# Designing a minibinder against a CdiA-CT RNase A domain

The site on this target, a bacterial CdiA-CT RNase A domain-containing protein from Microcoleaceae, poses a problem of mixed chemistry. Arginines, histidines and small polar side chains lie among scattered hydrophobic ones, and any polar group that a binder buries gives up its contacts with water. All structures and outcomes described here were computed, and none was measured in an assay.

Target sequence: MTDFTNITPGGGLTAHESAGGHTLARHVDLTETELANRLATQITLPRASSFLNREIAEQAISDAINANQTQITNWLSGNSSRLQINHTATNPIGVTLTRGAPSTVPDHNLQILFRRDSTLRLGYYILTAYPEP

Starting minibinder, 91 residues: SLETFLKRLARSLKRAIQRVQSLDDLREVVRAYLLRFLAASRSRRALNMFLEAFEKEVPDPEEANHIRRLLEEFFREEVGEGGEEDEESSQ

Predicted complex (target, then binder):
Amino acid sequence: MTDFTNITPGGGLTAHESAGGHTLARHVDLTETELANRLATQITLPRASSFLNREIAEQAISDAINANQTQITNWLSGNSSRLQINHTATNPIGVTLTRGAPSTVPDHNLQILFRRDSTLRLGYYILTAYPEP
Amino acid sequence: SLETFLKRLARSLKRAIQRVQSLDDLREVVRAYLLRFLAASRSRRALNMFLEAFEKEVPDPEEANHIRRLLEEFFREEVGEGGEEDEESSQ
């Protein structure tokens, strides 16, 4: 495997967080206790999840974007305010705590929610990204 | 207009969700709102308009996504995968 492992396009997750995103704060390197606290404060959420660490999150999100470039480009040429993409990694990338479950389970899938923002060079920022079972 | 109705329905759903006490309550509320939607339209296009209006009302994108999935689930149960033709062409 000789492809370049990139940080998330647009300057990495930090840049997207500065634009309005929540991935680092809510979904990276969180403990099981932190996930349980999120479920306790947001009773409408059935699950809370976290990428294992920032390096894995950046890689998995970059891979998902690369695999879905046509869908993203098509979305950018339209006018919908949001886009959701899904991606499946070959190795576990995170963990999920389901409401009522005693512990987390490993995840291979992720979702990315994009927000359109024409003031940005990419035309979007990552509103949130998180692993899922 | 349909758009105006769907925007009002989305705001009403957002307020109803703020009062739920459990995931079971949430499912019941969301189903009731889908049934109200279906009184106005059974088309996929109209559902997408409703979903977009709703997502603008809910600041937490994960909460919005969960409720979107419930609306889609209930739409599929009531109307089927693709929906019916847009009522605009028939009325």

The starting binder met the target mainly through its helix 2, its helix 4 and the loop leading into helix 4. Each variant was made from the best design so far and compared with it. Mutations always refer to the binder, and target residues are identified as such.

## 1. E52R+P61E

E52, in helix 3, grazed target S80 and S81, while P61, in helix 4, packed on target L127 and T128. The variant was predicted to leave the stability of the complex about unchanged, and the starting design was kept. R52 found no steady partner. E61 preserved the packing, extended it to target L113 and formed a salt bridge with target R26, while binder E63 gained a hydrogen bond to target Q42. Losing proline's rigidity or the contact at 52 may have offset these gains.

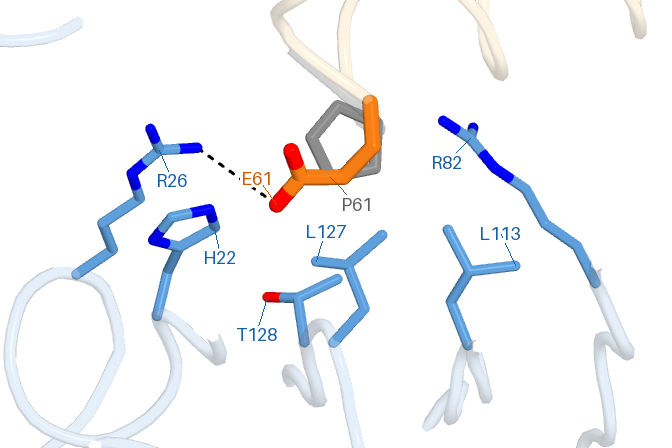
P61E near target R26, L113, L127 and T128, with the old side chain gray, the new one orange and target residues blue. These views use one predicted model apiece and draw its polar contacts as dashes; some don't hold up in repeat predictions, and the text doesn't count them.

## 2. E52L+D60H+N65R

Besides E52, this variant replaced loop residue D60, which formed salt bridges with target R26 and R38 and a hydrogen bond with Q42, and helix 4's N65, which hydrogen-bonded to target Q111. A large destabilization of the complex was predicted, with no reliable binding pose. Removing acids and adding an arginine plausibly suited this basic surface poorly, although no mutation was isolated.

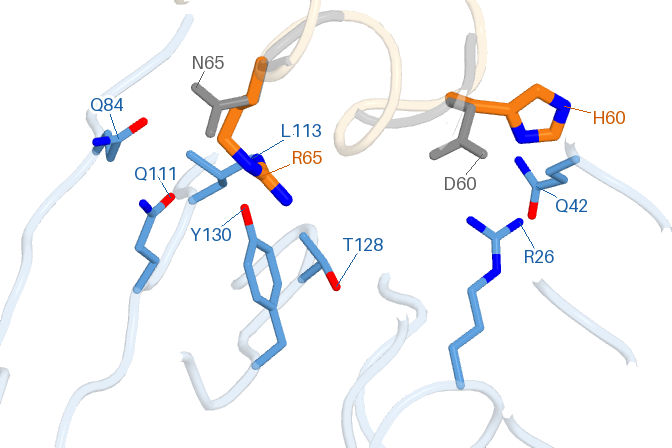
D60H and N65R laid onto the earlier pose, near target R26, Q42 and Q111.

## 3. L26Y

L26, in helix 2, rested on target T44. Tyrosine here was predicted to destabilize the complex. It still packed on T44 and added a hydrogen bond to that residue's backbone, and binder I17 and E63 also gained contacts. However, binder L23 lost its packing on target T44 and R99, suggesting that the larger ring displaced a useful neighbor.

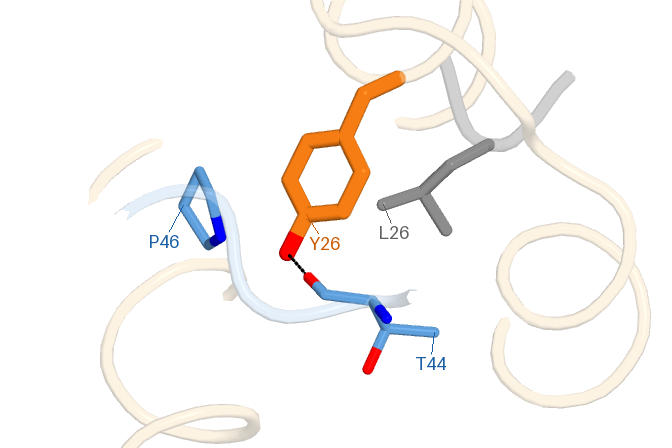
L26Y beside target T44 and P46.

## 4. E62Q

E62, in helix 4, formed a salt bridge with target R38, hydrogen-bonded to target H27 and packed on target Y130. The mutation was predicted to stabilize the complex and was carried forward. Q62 held R38 through a hydrogen bond, gave up H27 and packed on target L45 as well as Y130. Between these hydrophobic side chains, a neutral amide probably cost less to remove from water than a carboxylate.

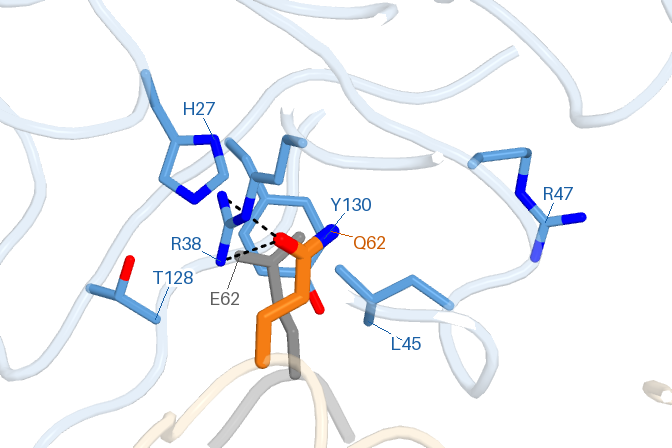
E62Q among target H27, R38, L45 and Y130.

## 5. L23E+E63Y+H66Q

L23, in helix 2, packed on target T44, P46 and R99. From helix 4, E63 packed on and hydrogen-bonded to the same T44, and H66 lay against P46. Together the mutations were predicted to destabilize the complex severely, leaving the binder without a dependable placement. All three altered the cover over one target loop, and a charge in place of leucine may have been especially costly.

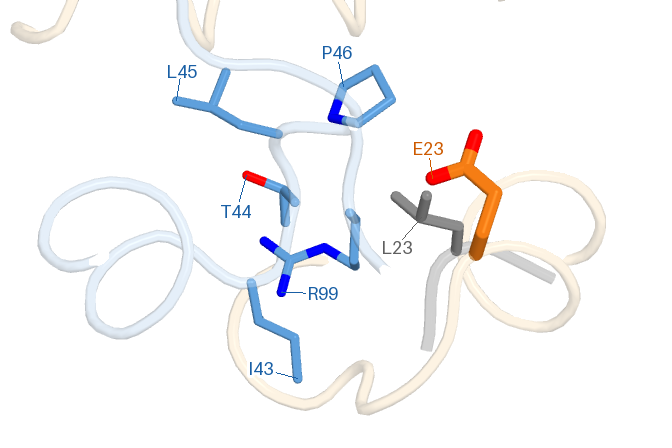
L23E laid onto the earlier pose, near target T44, P46 and R99.

## 6. E55Q+D60L+H66M

E55, in helix 3, packed against target R82 and formed a salt bridge with it. D60 paired with target R26 and R38, and H66 touched target P46. This combination was predicted to be strongly destabilizing, and no credible pose emerged. Neither glutamine nor leucine can balance an arginine's charge, a likely cause, though H66M may have contributed.

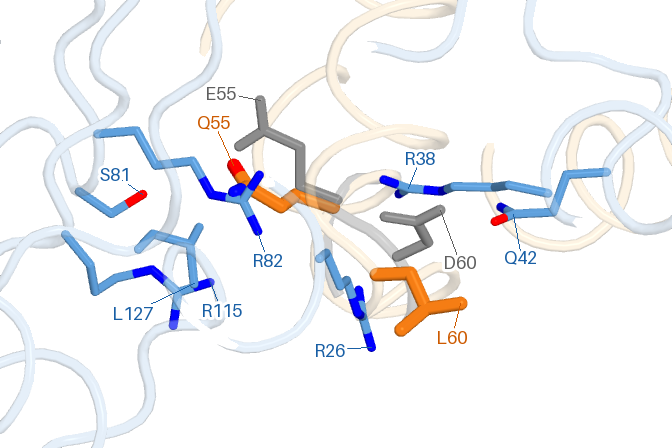
D60L and E55Q laid onto the earlier pose, near target R26, R38 and R82.

## 7. Q62M+R68P

Q62 hydrogen-bonded to target R38 and packed on L45 and Y130, while R68, further along helix 4, hydrogen-bonded to target Q84. The prediction was a much less stable complex, with the binder's position unresolved. Methionine lacks the amide that engaged R38, and proline tends to break a helix, so either mutation could have been responsible.

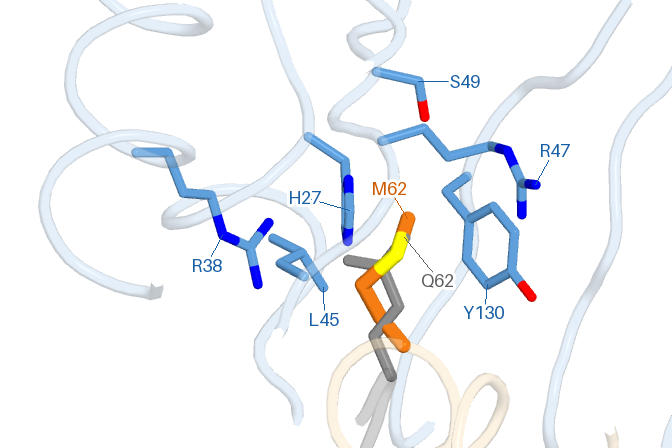
Q62M near target R38, L45 and Y130.

## 8. R8A

R8, in helix 1, had no steady contact with the target. Replacing it was predicted to destabilize the complex. Alanine made no contact either, so the interface offered no explanation, and an effect on the binder's own fold remained a possibility.

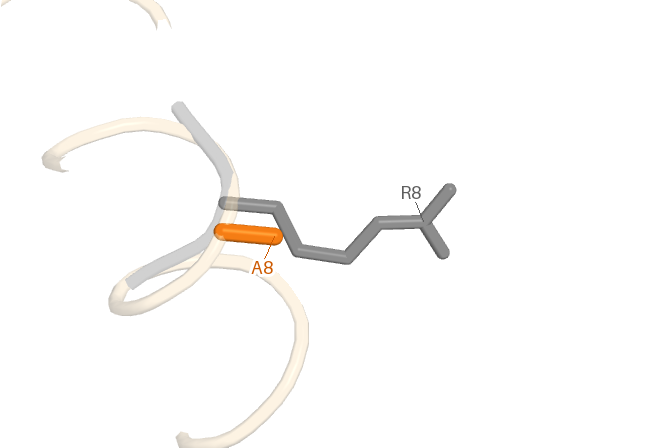
R8A, with no target residue close enough to be drawn.

## 9. L23Q+P61K+H66V

L23 covered target T44, P46 and R99, and H66 also met P46. In the best design so far, P61 packed on target H22, L127 and T128. The variant was predicted to destabilize the complex greatly and could not be placed reliably. Glutamine made position 23 polar, and lysine probably brought positive charge near target R26, which glutamate had reached from the same position in variant 1.

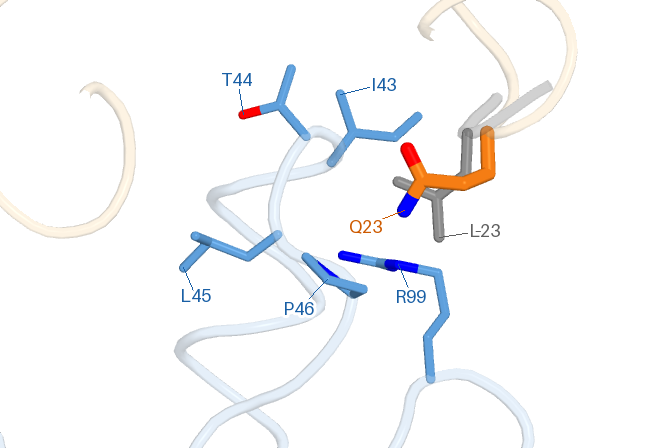
L23Q laid onto the earlier pose, near target T44, P46 and R99.

## 10. Q18R+N48Q+L70I

Q18 in helix 1, N48 in helix 3 and L70 in helix 4 all lacked steady target contacts. The set was predicted to stabilize the complex, and all three mutations joined E62Q in the best design so far. The new residues made no steady contacts either. They may have helped the binder hold its shape, but none could be credited individually.

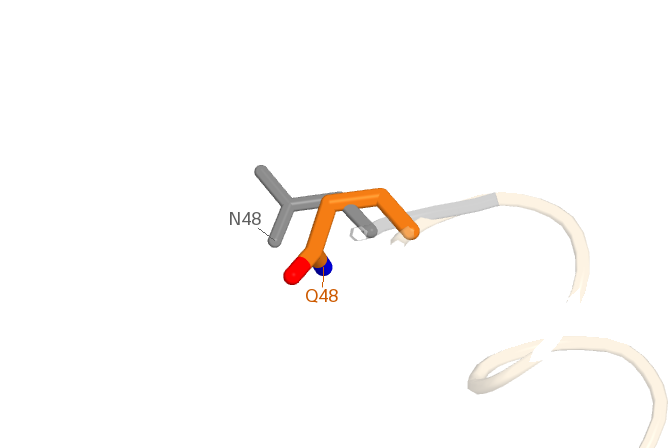
N48Q, with no target residue close enough to be drawn.

## 11. R69S+E81P+S90G

R69, in helix 4, lightly touched target Q84 and Q111, whereas E81 and S90 lay in the binder's tail without steady contacts. The complex was predicted to lose stability. None of the replacements engaged the target, and binder R68 lost its hydrogen bond to target Q84. Serine, a weaker helix former, may have loosened that part of helix 4, though the tail mutations could also have mattered.

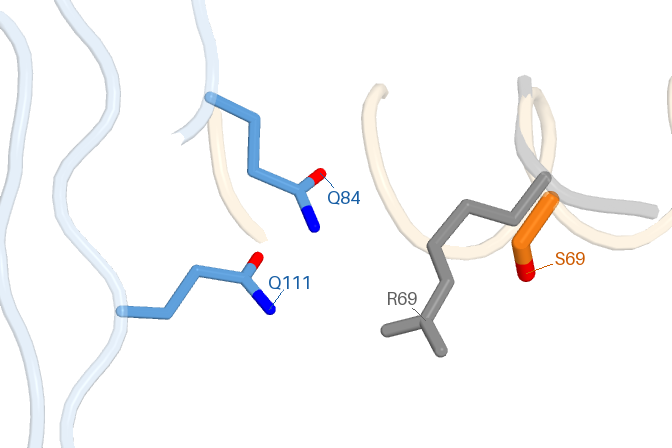
R69S near target Q84 and Q111.

## 12. E52Q

E52 sat at the edge of the interface, just reaching target S80 and S81. Its amide counterpart was predicted to destabilize the complex. Q52 brushed only S81, a difference too small to explain the result. Lost charge was not a sufficient explanation either, since arginine had been tolerated here alongside P61E.

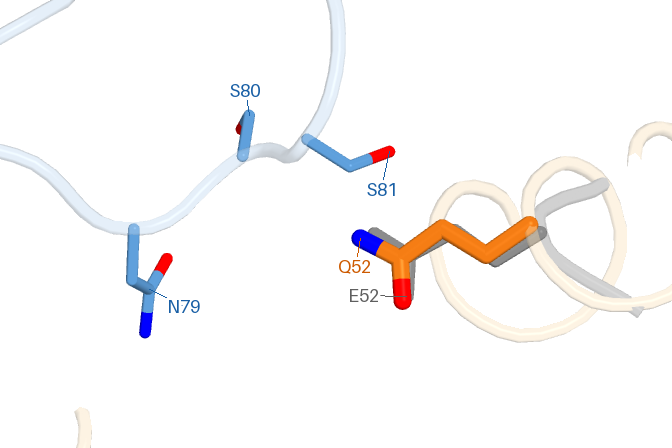
E52Q near target N79, S80 and S81.

## 13. E63Q+R68Y

E63 packed on and hydrogen-bonded to target T44, and R68 hydrogen-bonded to target Q84. A steep fall in the stability of the complex was predicted. Q63 hydrogen-bonded to both target Q42 and T44, binder I17 and V20 gained packing on T44, and binder E52 bonded to target S81. Y68, however, left Q84 and only grazed target R82. The new contacts apparently did not compensate for losing that bond, the charge at 63, or both.

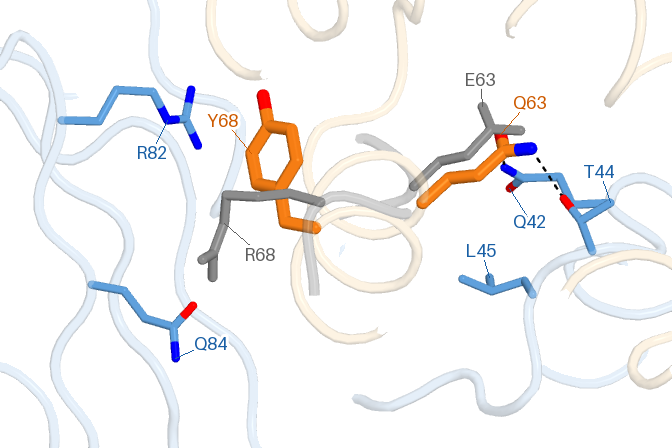
E63Q and R68Y near target Q42, T44, R82 and Q84.

## 14. L23F+L26V

Both helix 2 leucines packed on target T44, with L23 also reaching P46 and R99. Although conservative, the pair was predicted to destabilize the complex substantially. F23 and V26 kept the same partners, but binder D60 lost its salt bridge to target R26, and P61 moved from target H22 and L127 toward L113. Binder N65 gained a hydrogen bond to target Y130, while binder R69 approached the like charge of target R47. The altered shapes probably shifted the whole binder.

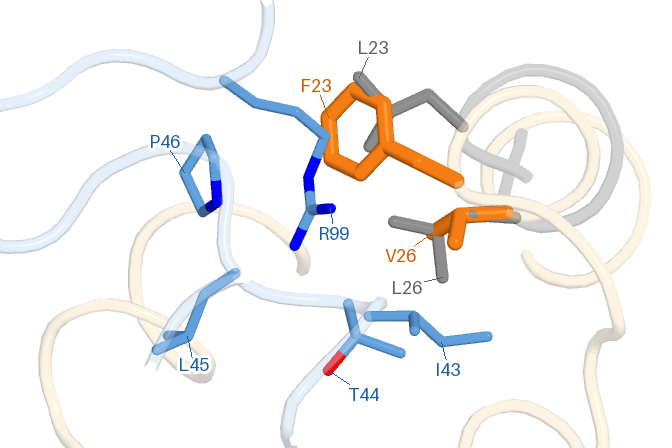
L23F and L26V near target T44, P46 and R99, with the old binder laid onto the new pose.

## 15. P61I+E63S+A64Y

Early in helix 4, P61 packed on target H22, L127 and T128, E63 engaged target T44, and A64 skimmed target R82. These mutations were predicted to leave the complex far less stable, with no trustworthy pose. Serine may have been too short to reach T44, and the bulkier residues at 61 and 64 may have crowded the target.

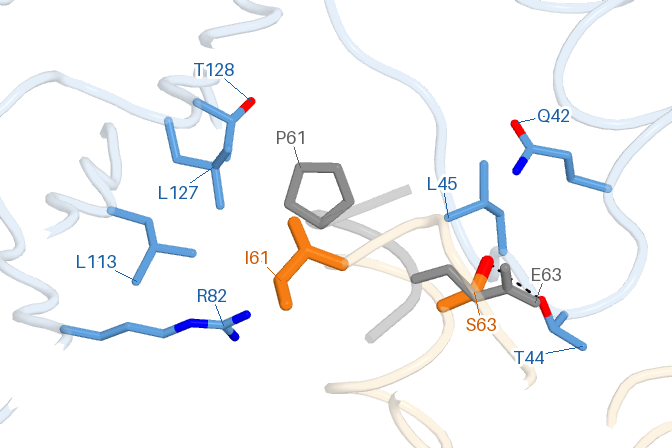
P61I and E63S near target T44, L113, L127 and T128.

## 16. L51V+G83A

Neither L51, in helix 3, nor G83, in the tail, made steady contact with the target. The pair was predicted to stabilize the complex and was carried forward. V51 and A83 also stayed off the interface, so contacts did not account for the gain. A change in internal packing or flexibility was possible.

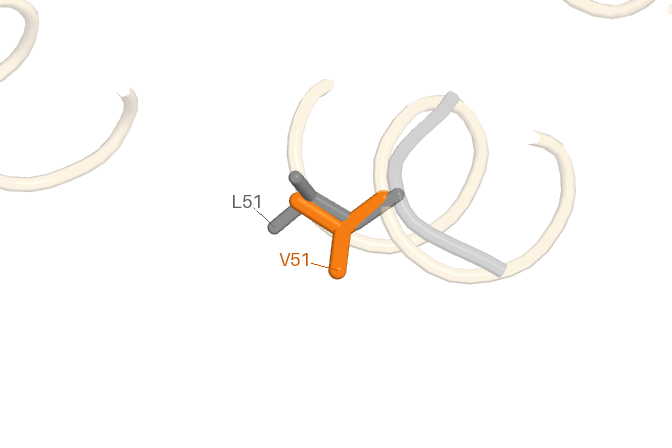
L51V, with no target residue close enough to be drawn.

## 17. V20W+Q21W+L26T

V20 and Q21, in the loop before helix 2, lightly touched target I43, with V20 also near T44. L26 packed on target T44. The variant was predicted to be heavily destabilizing. W21 packed on I43, but W20 and T26 had no steady contacts, and binder L23 came away from target T44, P46 and R99. A peripheral gain seemed to have come at the expense of helix 2's fit.

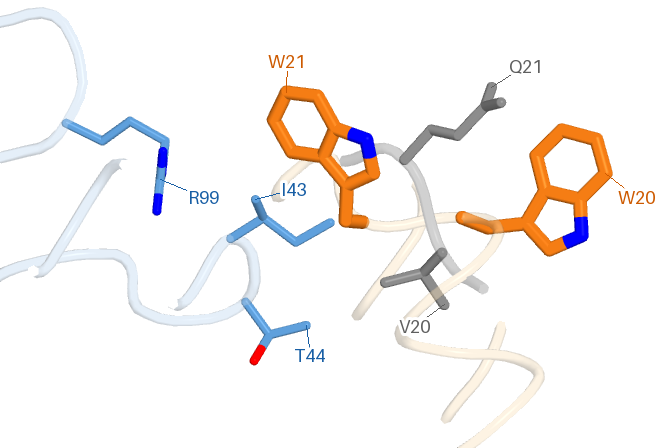
Q21W and V20W near target I43, T44 and R99.

## 18. E55S

E55 lay along target R82 and formed a salt bridge with it. This mutation alone was predicted to destabilize the complex sharply, and no reliable pose remained. Serine has neither glutamate's charge nor its reach, so the pairing with R82 was probably an anchor. That also fitted variant 6, which included E55Q.

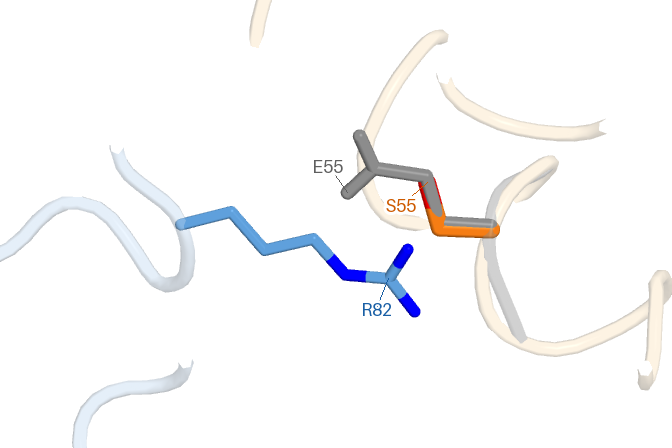
E55S laid onto the earlier pose, beside target R82.

## 19. Q21L+E63Y

Q21 grazed target I43, and E63 packed on and hydrogen-bonded to target T44. The predicted effect was to destabilize the complex. L21 packed on I43, binder V20 gained packing on T44, and Y63 kept the T44 contacts while adding target L45. Binder Q62 lost its own packing on L45, suggesting that the ring competed with its neighbor.

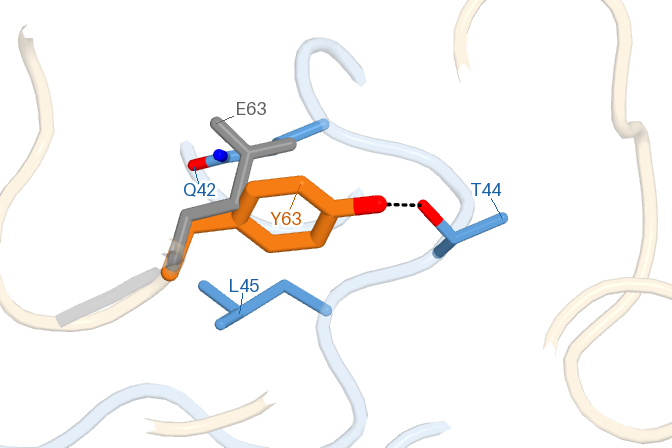
E63Y near target Q42, T44 and L45.

## What the predictions favored

The best design overall was variant 16, carrying Q18R+N48Q+L51V+E62Q+L70I+G83A, and it was predicted to form a far more stable complex than the starting design.

Final sequence: SLETFLKRLARSLKRAIRRVQSLDDLREVVRAYLLRFLAASRSRRALQMFVEAFEKEVPDPQEANHIRRILEEFFREEVGEGAEEDEESSQ

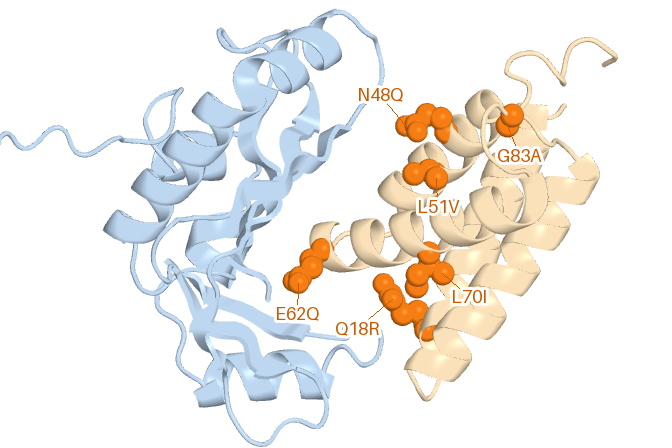
The final complex, with the target pale blue, the binder pale orange and side chains that differ from the start as orange spheres.

The predictions favored acidic binder residues opposite the target's arginines: E55 against R82, and D60 against R26 and R38. The evidence was most direct for E55, since D60 was changed only in combinations. At binder position 62, between target L45 and Y130, they preferred a neutral amide that could still hydrogen-bond to R38.

On the target loop containing T44 and P46, they favored leucines at binder positions 23 and 26, supported by E63 and H66. Binder P61 packed on target H22, L127 and T128, though glutamate was tolerated there in one combination. Binder N65 and R68 supplied hydrogen bonds to target Q84, with N65 also reaching Q111, and binder E52 bonded to the backbone of target S81. Most of these preferences rested on combined mutations.

The predictions argued against removing the acids at 55 and 60, reshaping the helix 2 leucines, or adding bulky rings around target T44, where new contacts repeatedly came with the loss of existing ones. Mutations away from the interface moved predicted stability in both directions, for reasons the contacts did not reveal.